# Side-chain replacements in an antibody Fv against GlpE

The site on GlpE, a thiosulfate sulfurtransferase from Pasteurellaceae, posed a problem of mixed chemistry. Charged side chains and polar loops lay beside aromatic and aliphatic surfaces, so a binder had to cover nonpolar patches without leaving buried polar groups unpaired.

Target sequence: MTTDIATVTAQQAWQQVQDNQAVLLDIRDLKNFSYRHPPQAFHLTNQSYGEFLDRYDYDFPILVMCYHGVSSLNVAHFLIEQGFDHVASVQGGFEGWLRAGLPYESDLQSE

Starting Fv: VH: QVQLVQSGAEVKKPGSSVKVSCKASGYTSRIVFYHWVRQAPGQGLEWMGEIFLLNDDTDYNQRFKGRVTITADESTSTAYMELSSLRSEDTAVYYCARQDIRSGLYFDIWGQGTLVTVSS VL: DIVMTQTPLSLSVTPGQPASISCRSSQSPLLNFNGSNPHWYLQKPGQSPQLLIYEGSNRFSGVPDRFSGSGSGTDFTLKISRVEAEDVGVYYCMQKSQSTITFGQGTKLEIK

Predicted starting complex, target first:
């Protein structure tokens, strides 16, 4: 059940990413990701999934983030089924990330 | 509070084109999609396409086979939808709707609708 | 394309009674990492659609708590705990994924 998925706060996720203890997967659509995303986030799409599998071993901790914290639970469950040992969902998604005052980057500069 | 105000009803002949406008008033933003959705009499909602205001990227429902063109004018906060080669089955109410990308994948504000009647 | 199938297509309810509307997708909206659970809209007679529930279960601002959404996988449900006269209209589920946006056929709610 997706309700059994481990979760972390946005602050905990940022700390783990800064410490290189986990990778943050951002599963939001390209427009949302391009506008703003957490620093160092990996944009997980169907197109980038192969690259993700090439970069990260199944025992490396994975954090999954959507916009509101709901759909990331389903993706986290999928990754566990694929054999990843340590997967958690980010509570509140990117909305919660912004509410926590955490940093972000944008690919849409100088407009 | 943002409102979307659409142009008035139109009566068109088969084979012609129609261009419907959708003007945003109040607080506006460039990081929004404007979507176009139509509803034939007694029928459900049909998504036609979208435009991202910041860079004018568009995407279309392929069912219209290139007959739809969506544009925007940032200076007037107005989106436009043009449907060409009109047929009687294009008779519908045409809605614009806004998606703020900061909020998610849903439409938070809808225009009032524009009736387009195609008759010979 | 993901096809969204609503049941029932029409529902007649006595005021104060509950109502339940089902939306089934031809494949999970979340098969693509960047999708979301469906959204629910109400189109009252003579009006534009308005958002009720987003991402499967979240009530939009100003929506009464008698409305709730649930479901996962391919099966999603909108429930009204006690139907009121103002709830009359057509209810639509909607999904957006990597492909186009699609709506269910709509469910017309009427008062008996």

All structures and binding outcomes described here were predicted by computation, and none was measured. Numbering is sequential along each chain, and binder residues are marked VH or VL.

In the starting model, the VH loops gathered around target Lys31 and Tyr35, while CDR-L1 reached from target Ile27 and Asn46 to Phe78. Each mutant was made from and compared with the parent, the best design at that point.

## VH Asp57→Tyr and Arg102→Ile

This pair was predicted to be severely damaging. In the parent, VH Asp57 of CDR-H2 formed a salt bridge with target Lys31, while VH Arg102 of CDR-H3 lay against target Tyr35 and made a backbone hydrogen bond with target Tyr67. The mutant could not be placed reliably on the target, and the effects of the two replacements could not be separated.

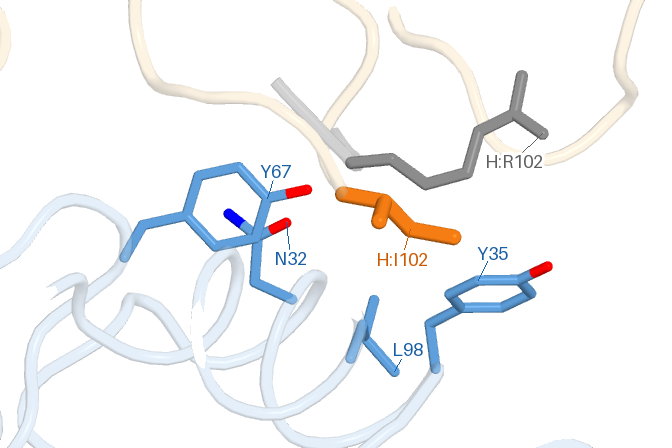
VH Arg102→Ile is overlaid on the parent pose, with the old side chain gray, the new one orange, and target Asn32, Tyr35, Tyr67 and Leu98 blue. Dashes in these pictures mark polar contacts in a single prediction; a bond that most other predictions lack is treated as absent in the text.

## VH Phe52→Leu

Leucine at this CDR-H2 position was expected to hurt greatly. VH Phe52 had rested against target Lys31, and the mutant gave no dependable binding geometry. A flat ring may support the lysine's hydrocarbon stem better than a smaller, branched side chain does.

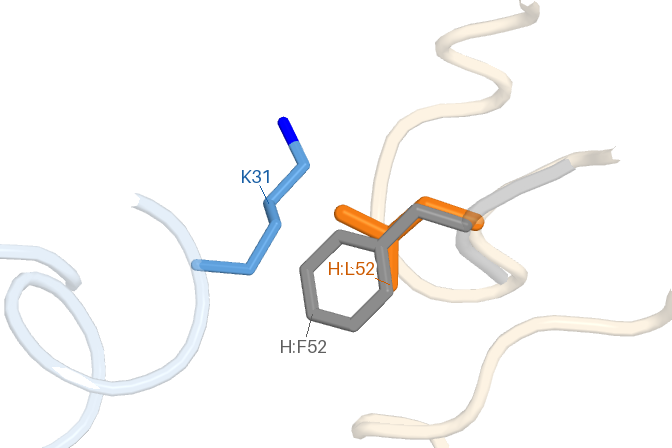
VH Phe52→Leu is overlaid on the parent pose beside target Lys31.

## VH Asp57→Gln

This single replacement was predicted to be strongly damaging. Glutamine is polar but neutral, so it could not reproduce the salt bridge to target Lys31, and the mutant's placement was uncertain. The result suggested that the lysine needed a countercharge, although glutamine's extra length may also have mattered.

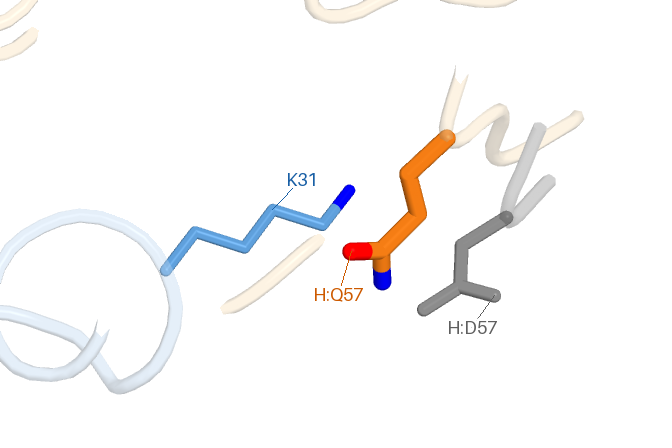
VH Asp57→Gln is shown with target Lys31.

## VL Asn58→Pro

Proline in CDR-L2 was predicted to be advantageous, and this mutant became the parent. VL Asn58 had only grazed target Val70, whereas the proline ring sat against it, plausibly a better match for a nonpolar side chain. The gain came despite the loss of VH Asp57 packing against target Lys31, VH Leu105 packing against target Asp29, and a hydrogen bond between VL Asn32 and target Asn46.

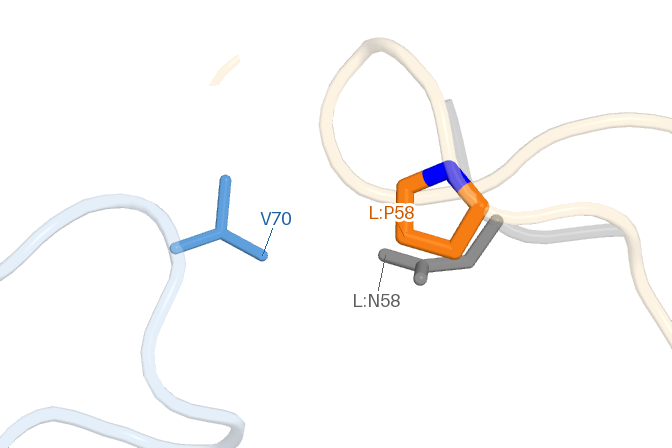
VL Asn58→Pro is shown with target Val70.

## VL Asn34→Leu

This CDR-L1 replacement was expected to hurt badly. VL Asn34 had hydrogen-bonded to the backbone of target Ile27, Arg28 and Leu44 and lain against Arg28 and Thr45. Leucine met target Val75 instead, and neighboring VL Phe33 stopped packing against target Asn46. Although similar in size, leucine lacks the amide and probably left those backbone groups unsatisfied.

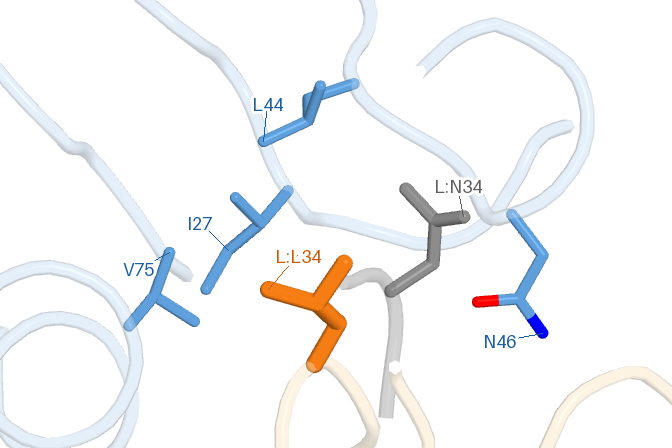
VL Asn34→Leu is shown with target Ile27, Leu44, Asn46 and Val75, with the parent overlaid on the mutant pose.

## VH Asp57→Leu and VL Asn32→Leu

Together, the two leucines were predicted to be highly damaging. VH Asp57 had paired with target Lys31, whereas VL Asn32 had only brushed target Asn46. No reliable complex emerged. Loss of the charge was the likelier cause, given the glutamine result, but this mutant did not isolate it.

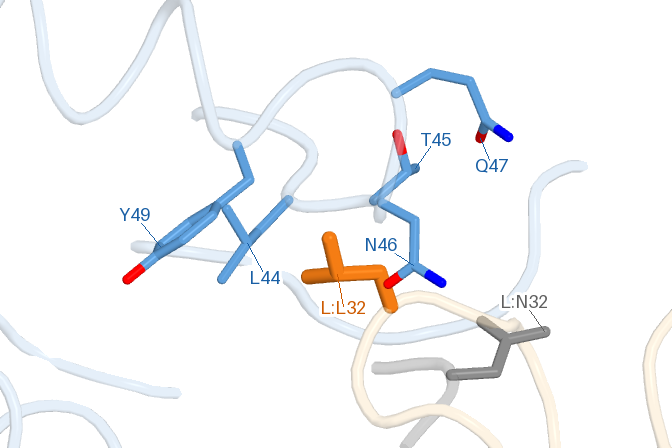
VL Asn32→Leu is overlaid on the parent pose near target Leu44, Thr45, Asn46, Gln47 and Tyr49.

## VH Ile31→Asp, VL Asn32→Phe and VL Asn34→Gly

The triple replacement was predicted to be tolerated, with essentially no net change, and the parent was retained. VH Asp31 added a hydrogen bond to target Tyr35, and VL Phe32 reached target Phe78, which VL Phe33 released. VL Gly34 gave up the asparagine's bonds to the target backbone, while VH Glu50 gained a salt bridge to target Lys31. Gains may have offset losses, or glycine may have cost less than leucine by leaving room for water.

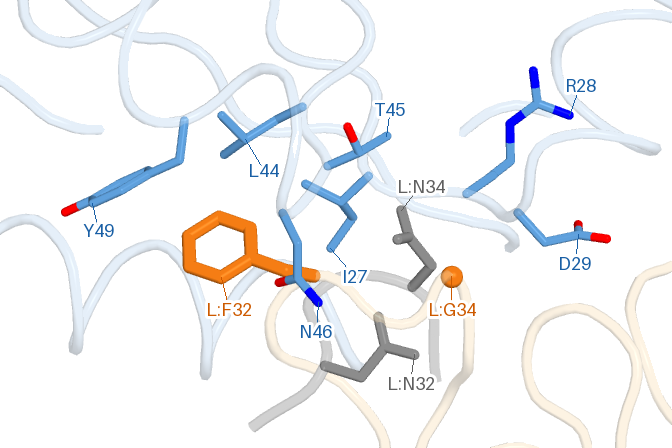
VL Asn34→Gly and Asn32→Phe are shown with target Ile27, Arg28, Asp29, Leu44, Thr45 and Asn46.

## VH Tyr106→Ala

Truncating this CDR-H3 residue was expected to hurt. The tyrosine had only marginal contact with target His68, and alanine made no persistent contact. However, VH Ile101 lost its backbone hydrogen bond with target Asn32, and VH Leu105 came off target Tyr67. The ring may therefore have acted indirectly, by supporting the loop.

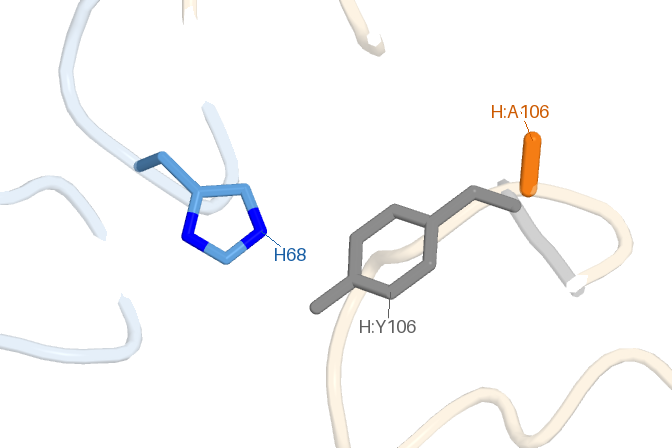
VH Tyr106→Ala is shown with target His68.

## VL Asn34→Tyr

Tyrosine was predicted to be damaging, though less so than leucine. It merely skimmed target Ile27 and Asn46 and made none of the asparagine's bonds to the target backbone. VL Phe33, VH Ile101 and VH Arg102 also lost contacts. A hydroxyl at the end of a bulky ring apparently could not stand in for a compact amide.

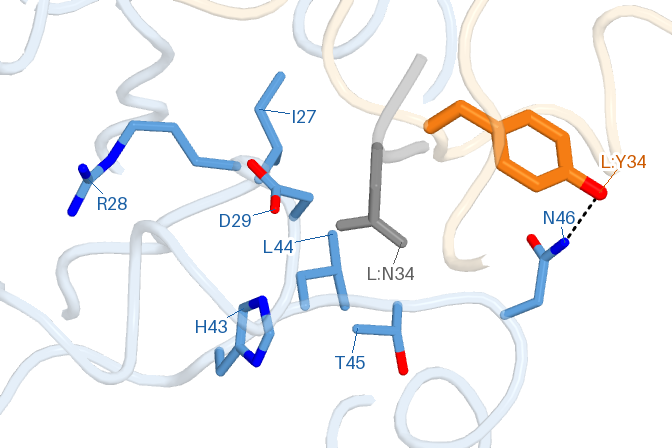
VL Asn34→Tyr is shown with target Ile27 to Asp29 and His43 to Asn46.

## VL Asn34→Val and Glu55→Asp

This combination was expected to hurt severely. VL Val34 lay against target Arg28, Asp29 and Thr45, but without the asparagine's hydrogen bonds. In CDR-L2, VL Glu55 had rested on target His68, which the shorter aspartate scarcely reached. Either change could have contributed, although the outcome resembled that of the other aliphatic residue at VL position 34.

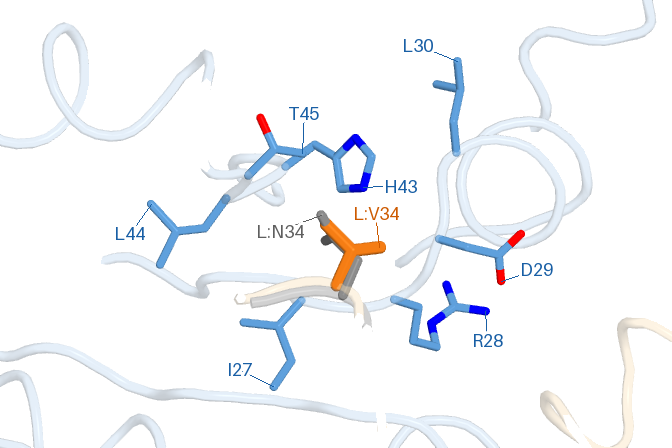
VL Asn34→Val is shown with target Ile27 to Leu30 and His43 to Thr45.

## VH Phe33→Asp

Aspartate in CDR-H1 was predicted to be tolerated, without benefit, and was not carried forward. It kept the phenylalanine's contact with target Lys31 and added a salt bridge. VH Glu50 also paired with that lysine, but VH Asp57 ceased to. The lysine seemed to have exchanged partners, suggesting that having a countercharge mattered more than adding another.

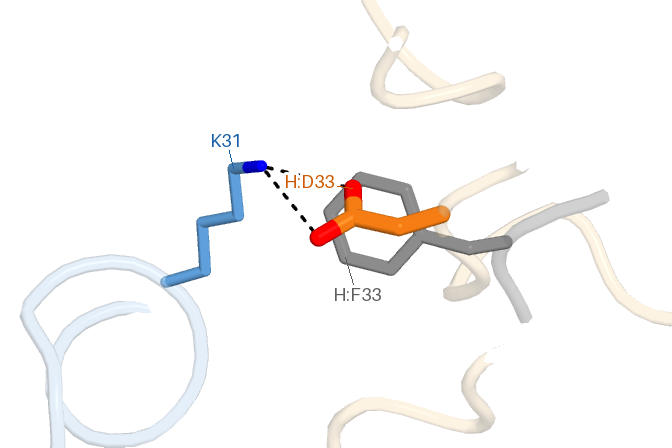
VH Phe33→Asp is shown with target Lys31.

## VL Leu31→Asn, Asn32→Leu and Phe33→Leu

These adjacent CDR-L1 replacements were expected to help, and the mutant became the parent. VL positions 31 and 32 had both been at the fringe of target Asn46. Now VL Asn31 had no lasting contact, while VL Leu32 covered target Asn74 and Val75. VL Leu33 settled against target Ile27 and Leu44, in place of the phenylalanine's broader reach from Leu44 to Phe78.

VL Asn34 also gained a backbone-to-backbone hydrogen bond with target Ile27, and VL Asn37 engaged target Ser71. The loop may have seated better as a whole, but no single replacement could be credited.

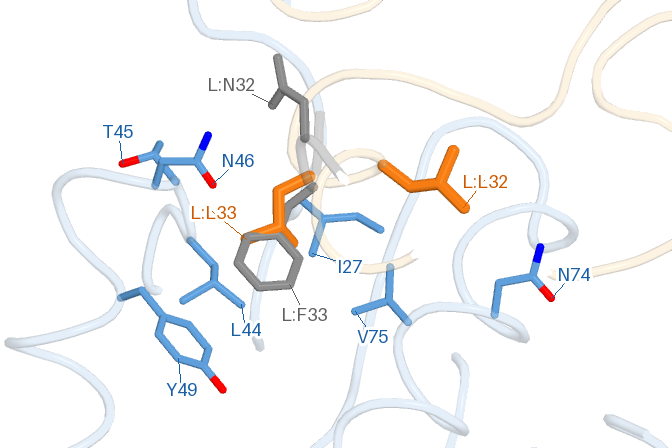
VL Phe33→Leu and Asn32→Leu are shown with target Ile27, Leu44, Asn46, Asn74 and Val75.

## VL Leu32→Asn and Leu33→Ile

Restoring the asparagine while introducing isoleucine was predicted to be advantageous, and both were carried forward. VL Asn32 gave up the leucine's contacts with target Asn74 and Val75. VL Ile33 kept target Ile27 and Leu44, added Thr45, and made a backbone hydrogen bond with Asn46. Nearby, VL Pro29 met target Asn74 and VL Ser28 met target Phe78, although VL Asn34 lost its newly gained backbone bond. Isoleucine's β-branch may have suited the loop's shape, but its effect was not separated from the reversion.

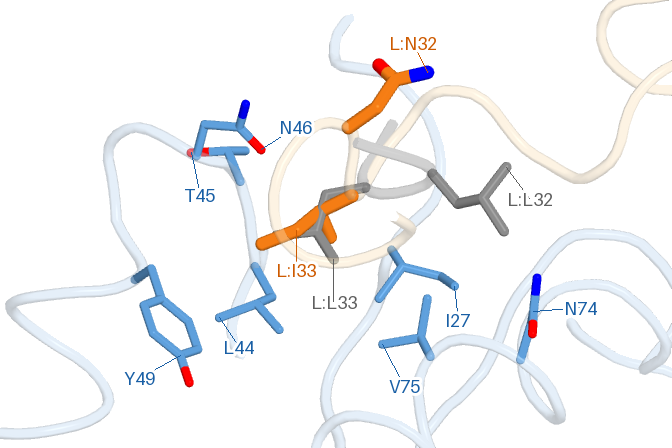
VL Leu33→Ile and Leu32→Asn are shown with target Ile27, Leu44, Thr45, Asn46, Asn74 and Val75.

## VH Leu105→Asn

Asparagine at this CDR-H3 position was expected to help and was retained in the new parent. The leucine had pressed against target Asp29 and Tyr67, which asparagine touched only lightly. VL Lys96 of CDR-L3 now formed a salt bridge with target Asp29, while VL Ser28 left target Phe78. Withdrawing a hydrophobic group from the carboxylate probably made room for a more suitable, charged partner.

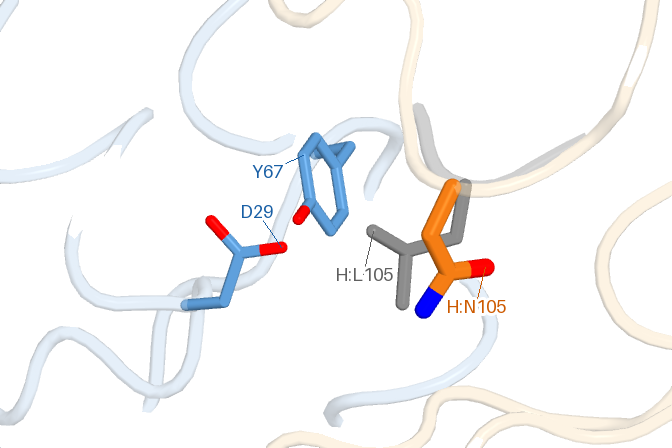
VH Leu105→Asn is shown with target Asp29 and Tyr67.

## VH Ile31→Asp

On its own, this CDR-H1 replacement was predicted to be damaging. Aspartate kept the contact with target Tyr35 and again added a hydrogen bond. VH Phe52 and Leu54 moved onto that tyrosine, but VH Phe52, Asp57 and Ile101 stopped packing around target Lys31. A new salt bridge from VH Glu50 to the lysine apparently did not repay this loss. In the earlier triple mutant, the accompanying replacements or the different parent may have masked the cost.

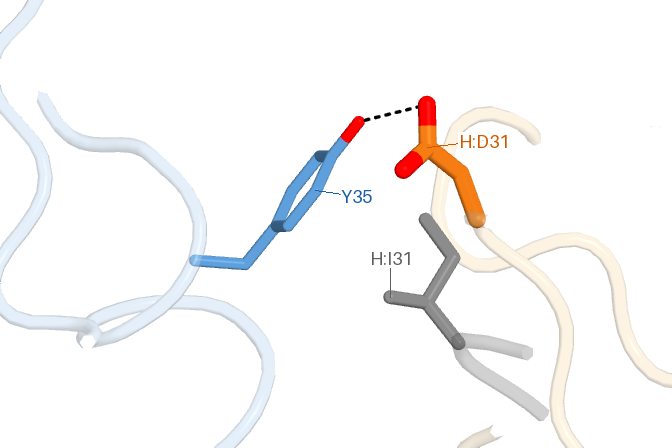
VH Ile31→Asp is shown with target Tyr35.

## VL Pro29→Trp

Tryptophan in CDR-L1 was expected to hurt greatly. Proline had fitted against target Asn74, Val75 and Phe78. Tryptophan kept Val75 and Phe78 but lost Asn74, and VL Leu30 parted from target Gln82. Its bulk, or the loss of proline's backbone restraint, may have unseated the loop from the helix.

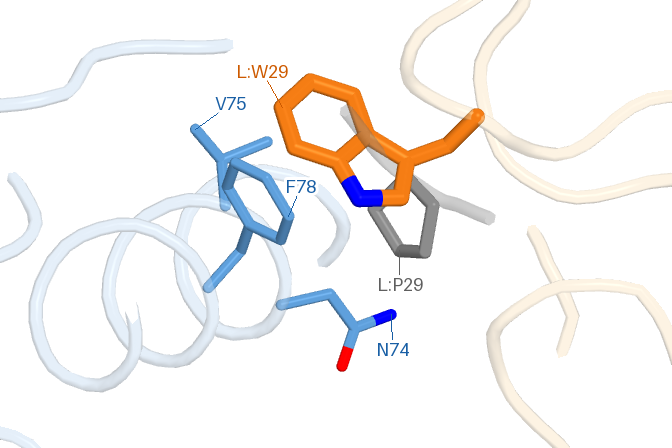
VL Pro29→Trp is shown with target Asn74, Val75 and Phe78.

## The final design and the preferences of the site

The best design was the VH Leu105→Asn mutant, which also carried VL Leu31→Asn, Phe33→Ile and Asn58→Pro. It was predicted to be far better than the starting Fv, and its interface was modelled with confidence.

Final Fv: VH: QVQLVQSGAEVKKPGSSVKVSCKASGYTSRIVFYHWVRQAPGQGLEWMGEIFLLNDDTDYNQRFKGRVTITADESTSTAYMELSSLRSEDTAVYYCARQDIRSGNYFDIWGQGTLVTVSS VL: DIVMTQTPLSLSVTPGQPASISCRSSQSPLNNINGSNPHWYLQKPGQSPQLLIYEGSPRFSGVPDRFSGSGSGTDFTLKISRVEAEDVGVYYCMQKSQSTITFGQGTKLEIK

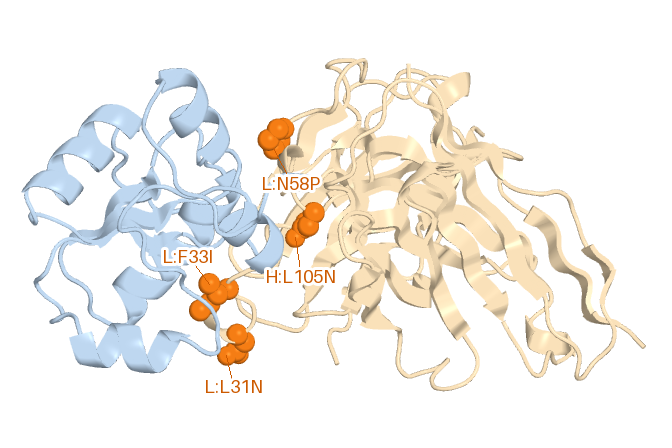
The whole final complex is shown with the target pale blue, the binder pale orange, and side chains that differ from the start as orange spheres.

On the VH side, the predictions favored enclosing target Lys31 with VH Phe52 and Ile101 and supplying a countercharge from VH Asp57, while VH position 33 accepted phenylalanine or aspartate. They preferred isoleucine to aspartate at VH position 31, beside target Tyr35. Near target Asp29, they favored polar VH Asn105, with VL Lys96 providing the salt bridge.

On the VL side, they favored compact nonpolar residues: VL Pro29 against the target helix bearing Val75 and Phe78, VL Pro58 against target Val70, and, within the remodelled loop, VL Ile33 against target Ile27 and Leu44. The target's loop backbone was best served by the small amide of VL Asn34.

The predictions argued against neutralizing VH Asp57, removing the rings of VH Phe52 or Tyr106, placing aliphatic or aromatic side chains at VL position 34, and putting tryptophan at VL position 29.